The surface that the binder covers on Immunity protein 63 domain-containing protein, from Flavobacteriaceae, is built largely from loops and the target's last helix. Hydrophobic side chains at the very end of the chain lie close to an exposed phenylalanine and tyrosines, with acidic residues around them. The binder is a helical minibinder of 84 residues.

Target sequence: MDILEIEKIIKNFSDLSFIGLSFKLPVYTEGDFYIIGVDYEDKIGVNHSNHSVYSLSESILFINSSLNQLLDCLLFFTKNFDFQEEYSDTLRSEKLKTIKSHFLKIDTPCLDSNTWWSYILEQVEEGIL

Starting binder sequence: SVARITRQFKKNVEFIFGVPEDDVQAAIDEMLAQPGKAEELAEKLARQLIDRFVPKSVDPEFAEKMFQHLAQLLLNFVKRLLEN

Computed backbone of the complex, before any changes:
């Protein structure tokens, strides 16, 4: 997977804003990563070797096993959860269960402990997102 | 870590409600200074923040829901901090 392939993929998602996440063109190389966007002040990169997606913060934080799996997770999450809505505890838990179940089908590793998604879903579960 | 989750929470509130991170931090600090009044303060501070930062053109019924939502987020987060 090269820069041109990555740019074709993220071009269709250039208007996406997910909390602090946004995709940025042009894609460029920095160290072992193609930089494809930001999550607030953190760069988002696709590793050259394993093609997995990471948040490049104080430490390297795993997001998804591939860019396409990240996009699938983002699309499913935004279809099933509205950050502007105050859900009851019961409904929030039900939506969270649905999201987790599908995330495991899309990309099982994205819900391992201490992943980017695990922190987001923990915040949803605790009612602070 | 506490620092990381607090930074993320402030960004969450800014993303959802448009309230600046410094004003969210000030609300958290006030609630932590009086933990026995956290629920009362969450409601008071959330109303103040919504009144200051949500445009008056927003439907009042929706603004009331935003106030209630923000109050609950603040309370949940401060309770989490106090548990540790």
């Amino acid at each position: 997977m090269d820069i041109l392939e990555i740019e074709k993929i993220i071009k269709n998602f250039s208007d996406l804003s997910f909390i602090g996440l946004s995709f940025k063109l042009p894609v460029y190389t920095e160290g072992d990563f193609y930089i494809i966007g930001v999550d607030y002040e953190d760069k988002i990169g696709v590793n050259h070797s394993n093609h997995s997606v990471y948040s490049l913060s104080e430490s390297i934080l795993f997001i998804n096993s591939s860019l396409n799996q990240l996009l699938d997770c983002l699309l499913f999450f935004t279809k099933n959860f509205d950050f502007q809505e105050e859900y009851s505890d019961t409904l929030r838990s039900e939506k969270l269960k649905t999201i987790k179940s599908h995330f495991l089908k899309i990309d099982t590793p994205c819900l391992d402990s201490n992943t980017w998604w695990s922190y987001i879903l923990e915040q949803v579960e605790e009612g602070i997102l | 870590s506490v620092a990381r989750i607090t930074r993320q929470f402030k960004k969450n509130v800014e993303f959802i409600f448009g309230v600046p991170e410094d004003d969210v931090q000030a609300a958290i600090d006030e609630m932590l200074a009086q933990p026995g009044k956290a629920e009362e303060l969450a409601e008071k501070l959330a109303r103040q923040l919504i009144d200051r930062f949500v445009p008056k053109s927003v439907d009042p019924e929706f603004a009331e829901k935003m106030f209630q939502h923000l109050a609950q987020l603040l309370l949940n987060f401060v309770k989490r901090l106090l548990e540790n």

The binder meets this surface with helix 1 and helix 4. Every structure and every verdict on binding here comes from computation, not from experiment. Each mutant is made from, and ranked against, the best design so far, called the reference, which at first is the starting design.

H69R, in helix 4, makes the binder far less likely to bind, by the model. Binder His69 rests against target Glu86, and with arginine there the model cannot place the binder with any certainty. A positive charge beside a glutamate looks attractive, but the long, flexible side chain may fit this loop less well than a compact ring does.

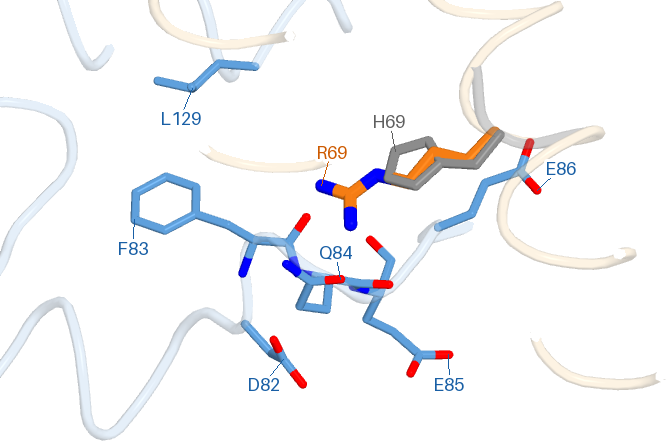
H69R laid onto the reference pose near target Gln84, Glu85 and Glu86, with the old side chain gray, the new one orange and target residues blue. Each close-up shows one of several predicted models, with close polar atoms joined by dashes; the description keeps to bonds found in a majority of the models.

With L73I, also in helix 4, predicted affinity falls. Both leucine and isoleucine lie against target Ile128, and in the mutant binder Arg80 reaches Ile128 too, so the contacts do not explain the loss. One possibility is that isoleucine, which branches next to the backbone, sits less comfortably in the helix.

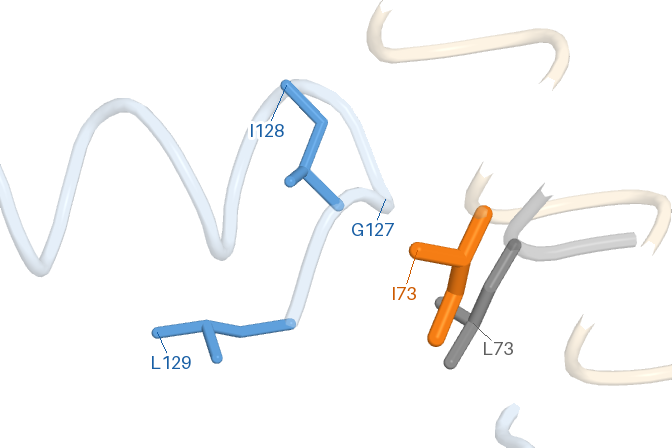
L73I beside target Gly127, Ile128 and Leu129.

The helix 1 mutant I16N is a much poorer predicted binder. Binder Ile16 nestles against target Phe83 and Leu129 while its backbone hydrogen-bonds to Gln84; the asparagine mutant has no reliable bound arrangement. The likely reason is that a polar amide gives up water to enter this hydrophobic patch and receives little in return.

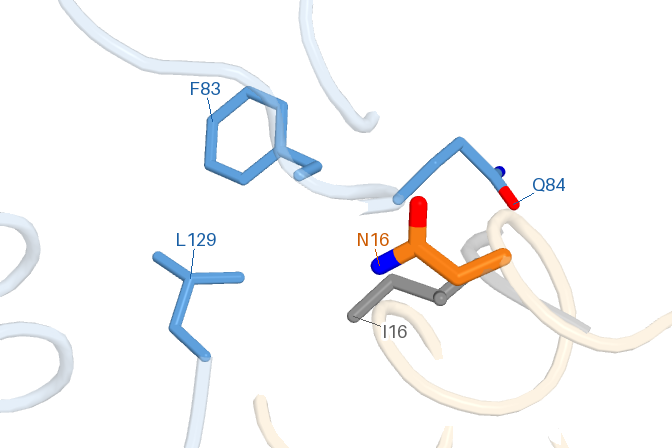
I16N laid onto the reference pose, with target Phe83, Gln84 and Leu129.

Predicted affinity falls steeply with H69Y. The contact between binder His69 and target Glu86 gives way to a complex whose geometry is uncertain. Tyrosine keeps a flat ring but is larger, which suggests that aromatic character alone is not enough at this helix 4 position.

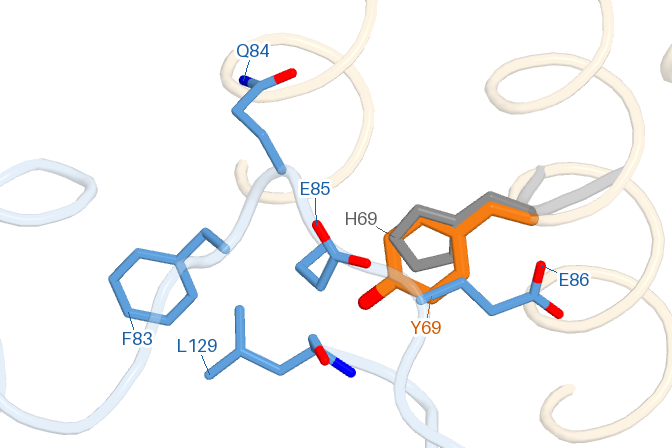
H69Y laid onto the reference pose, with target Phe83 through Glu86 and Leu129.

H69N likewise gives a far poorer predicted binder. Asparagine can mimic some of histidine's hydrogen bonding, yet the model finds no convincing way to dock this mutant. The small amide may lack the surface that the histidine ring lays against target Glu86.

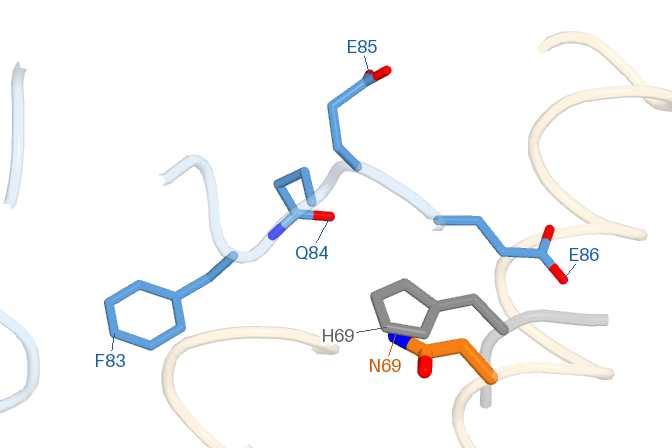
H69N beside target Phe83, Gln84, Glu85 and Glu86.

By the model, the helix 4 mutant N76Q is much less likely to bind. Binder Asn76 hydrogen-bonds to the backbone of target Gly127, whereas glutamine leaves the binder without a dependable placement. The amide is the same but sits one methylene farther out. A backbone partner has little freedom to adjust, so reach probably matters here.

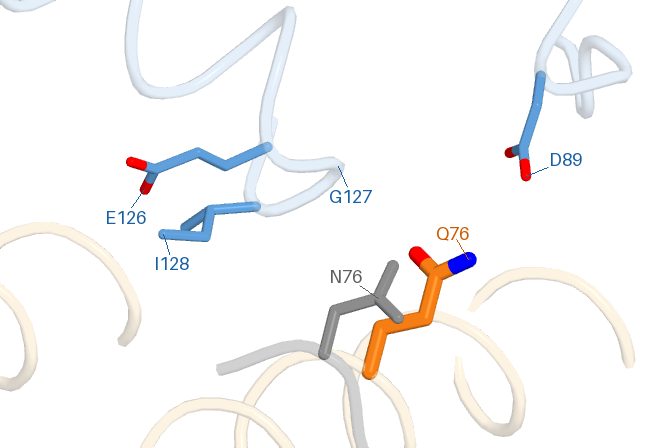
N76Q with target Asp89, Glu126, Gly127 and Ile128.

H69A leaves predicted affinity about the same, and the reference is kept. The binder, however, adopts a different pose, in which Ala69 only grazes target Ser101 and no longer meets Glu86. This tie compares different ways of binding, so it does not show that histidine is dispensable in the original one.

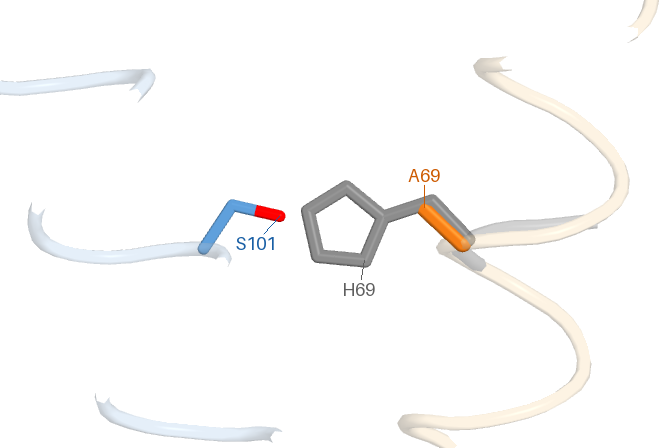
H69A near target Ser101, with the reference binder laid onto the mutant's pose.

Q8H, in helix 1, yields a poorer predicted binder. Binder Gln8 brushes target Ile19, Tyr40 and Gln123, while histidine brushes Tyr119 and Gln123. Elsewhere, binder Leu73 gains packing with target Leu129, and binder Asn76 with target Gly127. These changes give no clear cause, but even a lightly engaged position can be costly to alter.

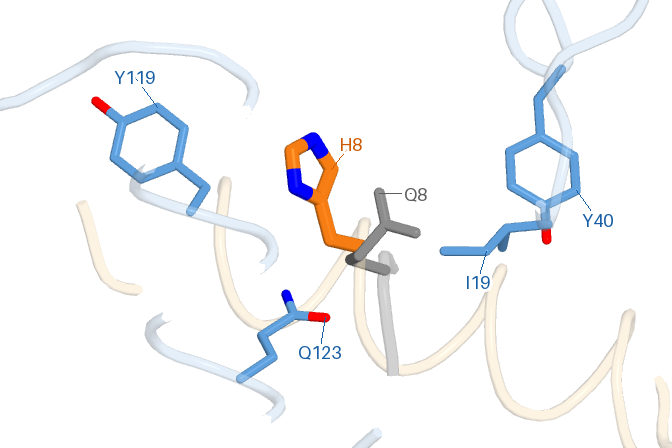
Q8H among target Ile19, Tyr40, Tyr119 and Gln123.

With E83R, near the end of helix 4, predicted affinity rises, and this mutant becomes the reference. Neither the old glutamate nor the new arginine holds a lasting contact with the target. Binder Leu73 and Asn76 gain packing with target Leu129 and Gly127, respectively, but Q8H shows the same gains and fares worse. A more plausible cause is electrostatic: exchanging a negative charge for a positive one should suit an acidic target, even at a distance.

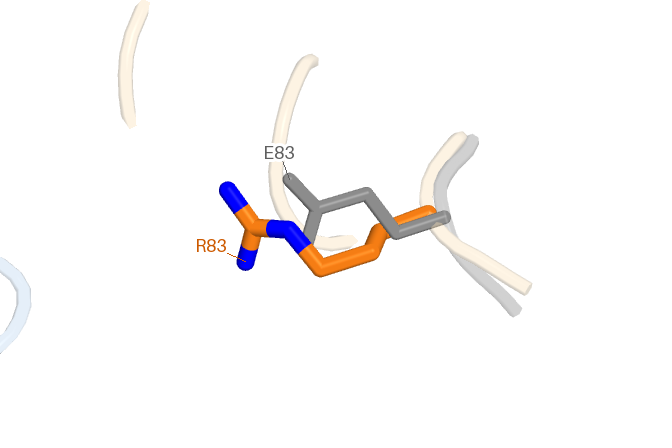
E83R, with no target residue near enough to be drawn.

N12F, made on the E83R reference, is less likely to bind, by the model. In helix 1, binder Asn12 hydrogen-bonds to target Tyr40 and Gln123 and lies against Leu129. Phenylalanine keeps Leu129 and adds target Phe83, but forfeits those hydrogen bonds. The backbone bonds from binder Lys11 to target Tyr40 and from binder Ile16 to target Gln84 also go, as does the contact of binder Leu73 with Leu129. Binder Arg7 gains salt bridges to target Glu41 and Asp42, and Ile16 now leans on Gln84, but these apparently cannot make up for the polar network.

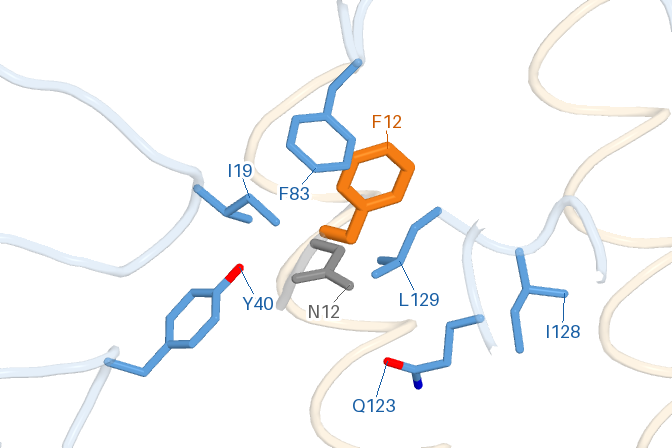
N12F among target Tyr40, Phe83, Gln123 and Leu129.

F9M, also in helix 1, brings a large fall in predicted affinity. Binder Phe9 presses on target Ile128, and with methionine the model no longer settles on a trustworthy complex. Both side chains are hydrophobic, so the breadth and rigidity of the ring are probably what this position needs.

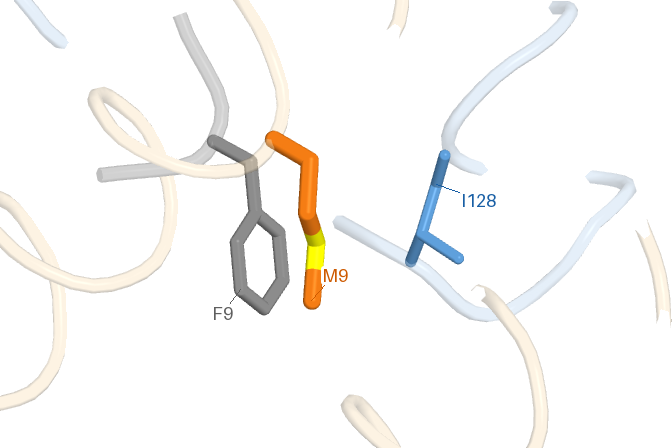
F9M beside target Ile128.

R4Y, near the start of helix 1, is a better predicted binder, and the reference becomes R4Y+E83R. Binder Arg4 lies against target Tyr119 without forming a salt bridge. Tyrosine keeps that contact and also reaches target Leu61. Its neighbors join in, with the backbone of binder Ser1 hydrogen-bonding to Tyr119 and binder Ile5 packing against the same residue. An aromatic ring seems to suit this largely nonpolar spot better than a flexible, charged chain.

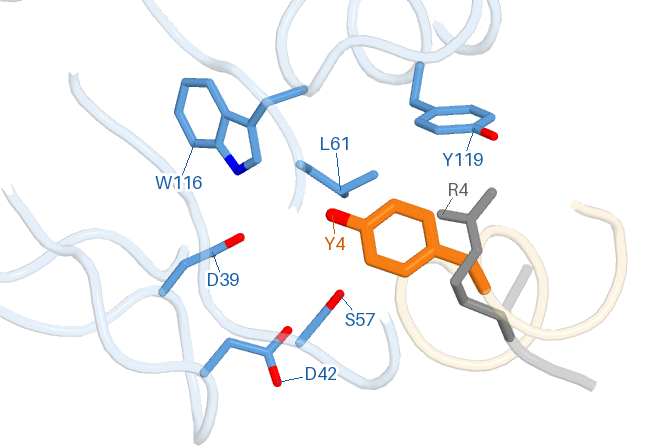
R4Y with target Leu61, Trp116 and Tyr119, along with Asp39, Asp42 and Ser57.

Predicted affinity is essentially unchanged by F62I, in helix 4, and the mutation is not carried forward. Binder Phe62 only skims target Gln84, and isoleucine has no persistent partner on the target. The position appears to contribute little to the interface.

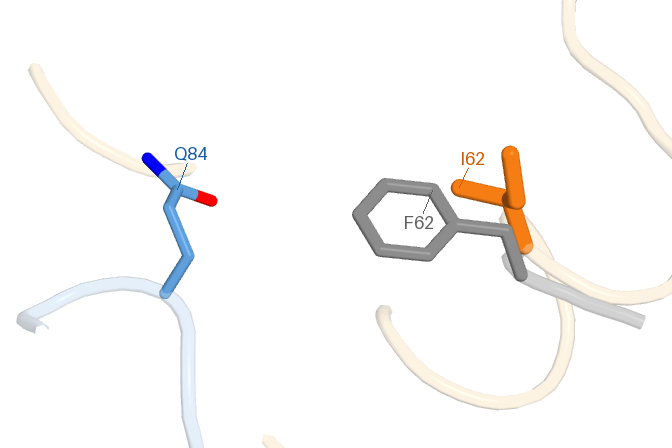
F62I near target Gln84.

H69N, now made on R4Y+E83R, is again far less likely to bind, by the model. This time the contacts can be read: where binder His69 packs against target Glu86, asparagine makes only glancing contact with Gln84 and Glu86. Binder Ile16 also loses target Phe83, although binder Phe15 gains target Tyr40. The hold on the target loop from Phe83 to Glu86 seems to loosen, despite the improvements elsewhere.

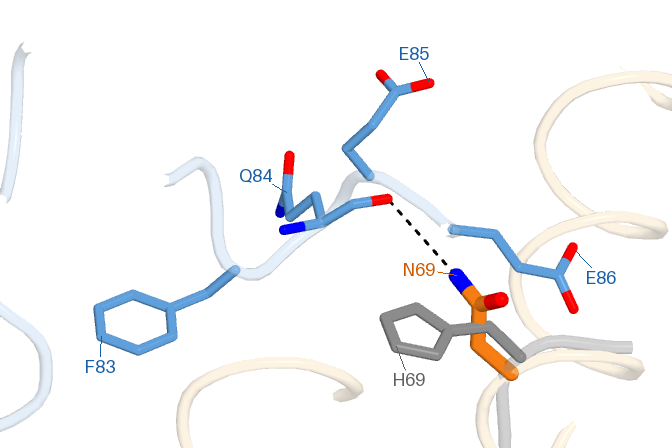
H69N with target residues Phe83 through Glu86.

The helix 1 mutant K11R is neither a better nor a poorer predicted binder, so lysine stays. Binder Lys11 packs against target Tyr40, bonds to it through the backbone and forms a salt bridge with Glu41. Arginine preserves all of this and adds a salt bridge to target Asp42. Exposed ion pairs compete with water, which may be why the addition brings no clear benefit.

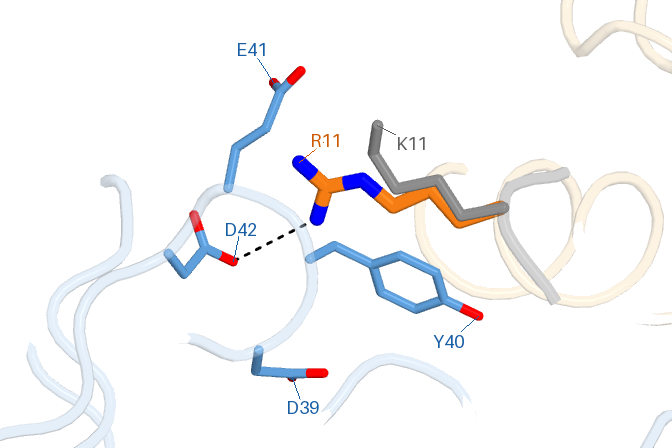
K11R beside target Asp39, Tyr40, Glu41 and Asp42.

With N76D, predicted affinity falls sharply. Binder Asn76 both touches target Gly127 and hydrogen-bonds to its backbone, while aspartate keeps no stable contact. The interface rearranges: binder His69 leaves target Glu86 for the Gly127 backbone, binder Asn12 loses a hydrogen bond to target Tyr40, and binder Ile16 loses target Phe83. Aspartate has the same reach as asparagine, but its charged side chain cannot donate a hydrogen bond. Together with N76Q, this points to a need for a short, neutral donor.

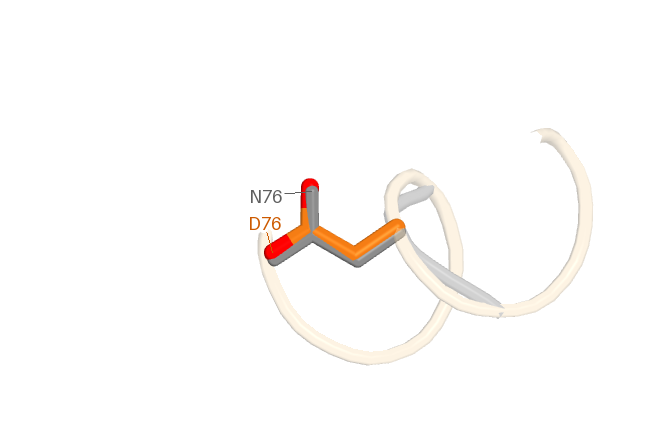
N76D, with the reference binder laid onto the mutant's pose and no target residue near enough to be drawn.

R80Y, in helix 4, gives a far better predicted binder and is carried forward. Binder Arg80 forms salt bridges with target Glu122 and Glu126 and lies along Glu126. Tyrosine keeps the packing on Glu126 and hydrogen-bonds to Glu122. In addition, binder Ile5 comes against target Glu122, and binder His69 against target Gln84. A rigid ring with a polar tip may fit these glutamates more snugly than arginine does, enough to outweigh the lost charge pairing.

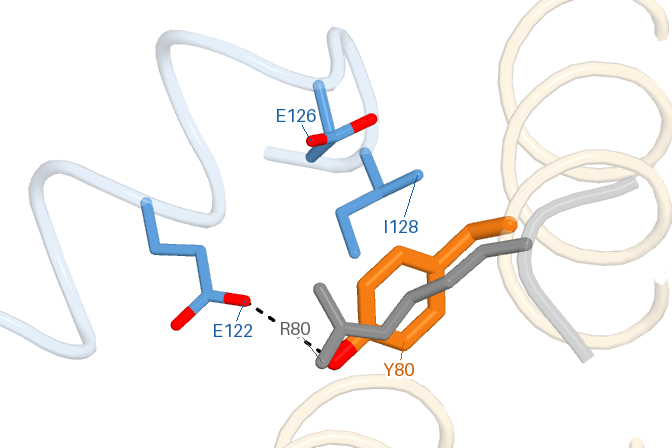
R80Y beside target Glu122, Glu126 and Ile128.

The best design of the series is R4Y+R80Y+E83R, with a predicted affinity far above that of the start and a confidently modelled interface. In this complex binder Arg83 forms a salt bridge with target Glu126, a former partner of Arg80.

Final binder sequence: SVAYITRQFKKNVEFIFGVPEDDVQAAIDEMLAQPGKAEELAEKLARQLIDRFVPKSVDPEFAEKMFQHLAQLLLNFVKYLLRN

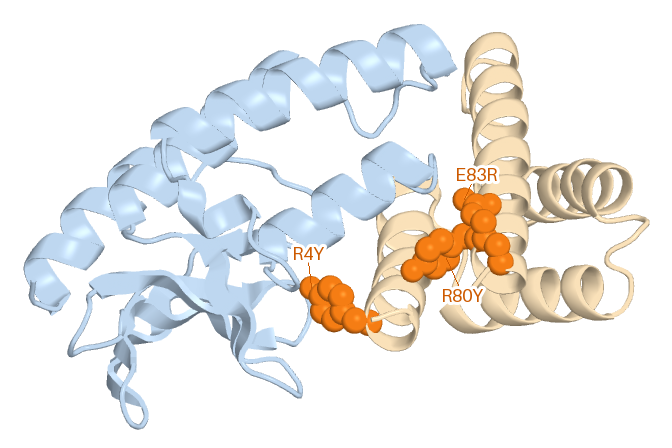
The whole final complex, with the target pale blue, the binder pale orange and the side chains of R4Y+R80Y+E83R as orange spheres.

Against this target, the predictions favor a hydrophobic center with closely matched shapes. Binder Phe9, Leu73 and Phe77 gather on target Ile128, with Leu73 also reaching Leu129, while binder Ile16 covers target Phe83 and binder Phe15 meets target Ile19. Around that center they favor particular polar side chains on the binder: Asn12 for target Tyr40 and Gln123, Asn76 for the backbone of target Gly127 and, in this pose, His69 against target Glu86.

Toward the edges, the model prefers tyrosine to arginine at binder position 4, against target Leu61 and Tyr119, and at position 80, against target Glu122 and Glu126. Positive residues at binder positions 7, 11 and 83 complement the acidic rim, with lysine and arginine about equal at 11. The predictions argue against a polar residue at 16, a bulky ring at 12, histidine at 8, a longer or acidic side chain at 76, and arginine, tyrosine or asparagine at 69. They also disfavor methionine at 9 and isoleucine at 73, conservative as those exchanges look.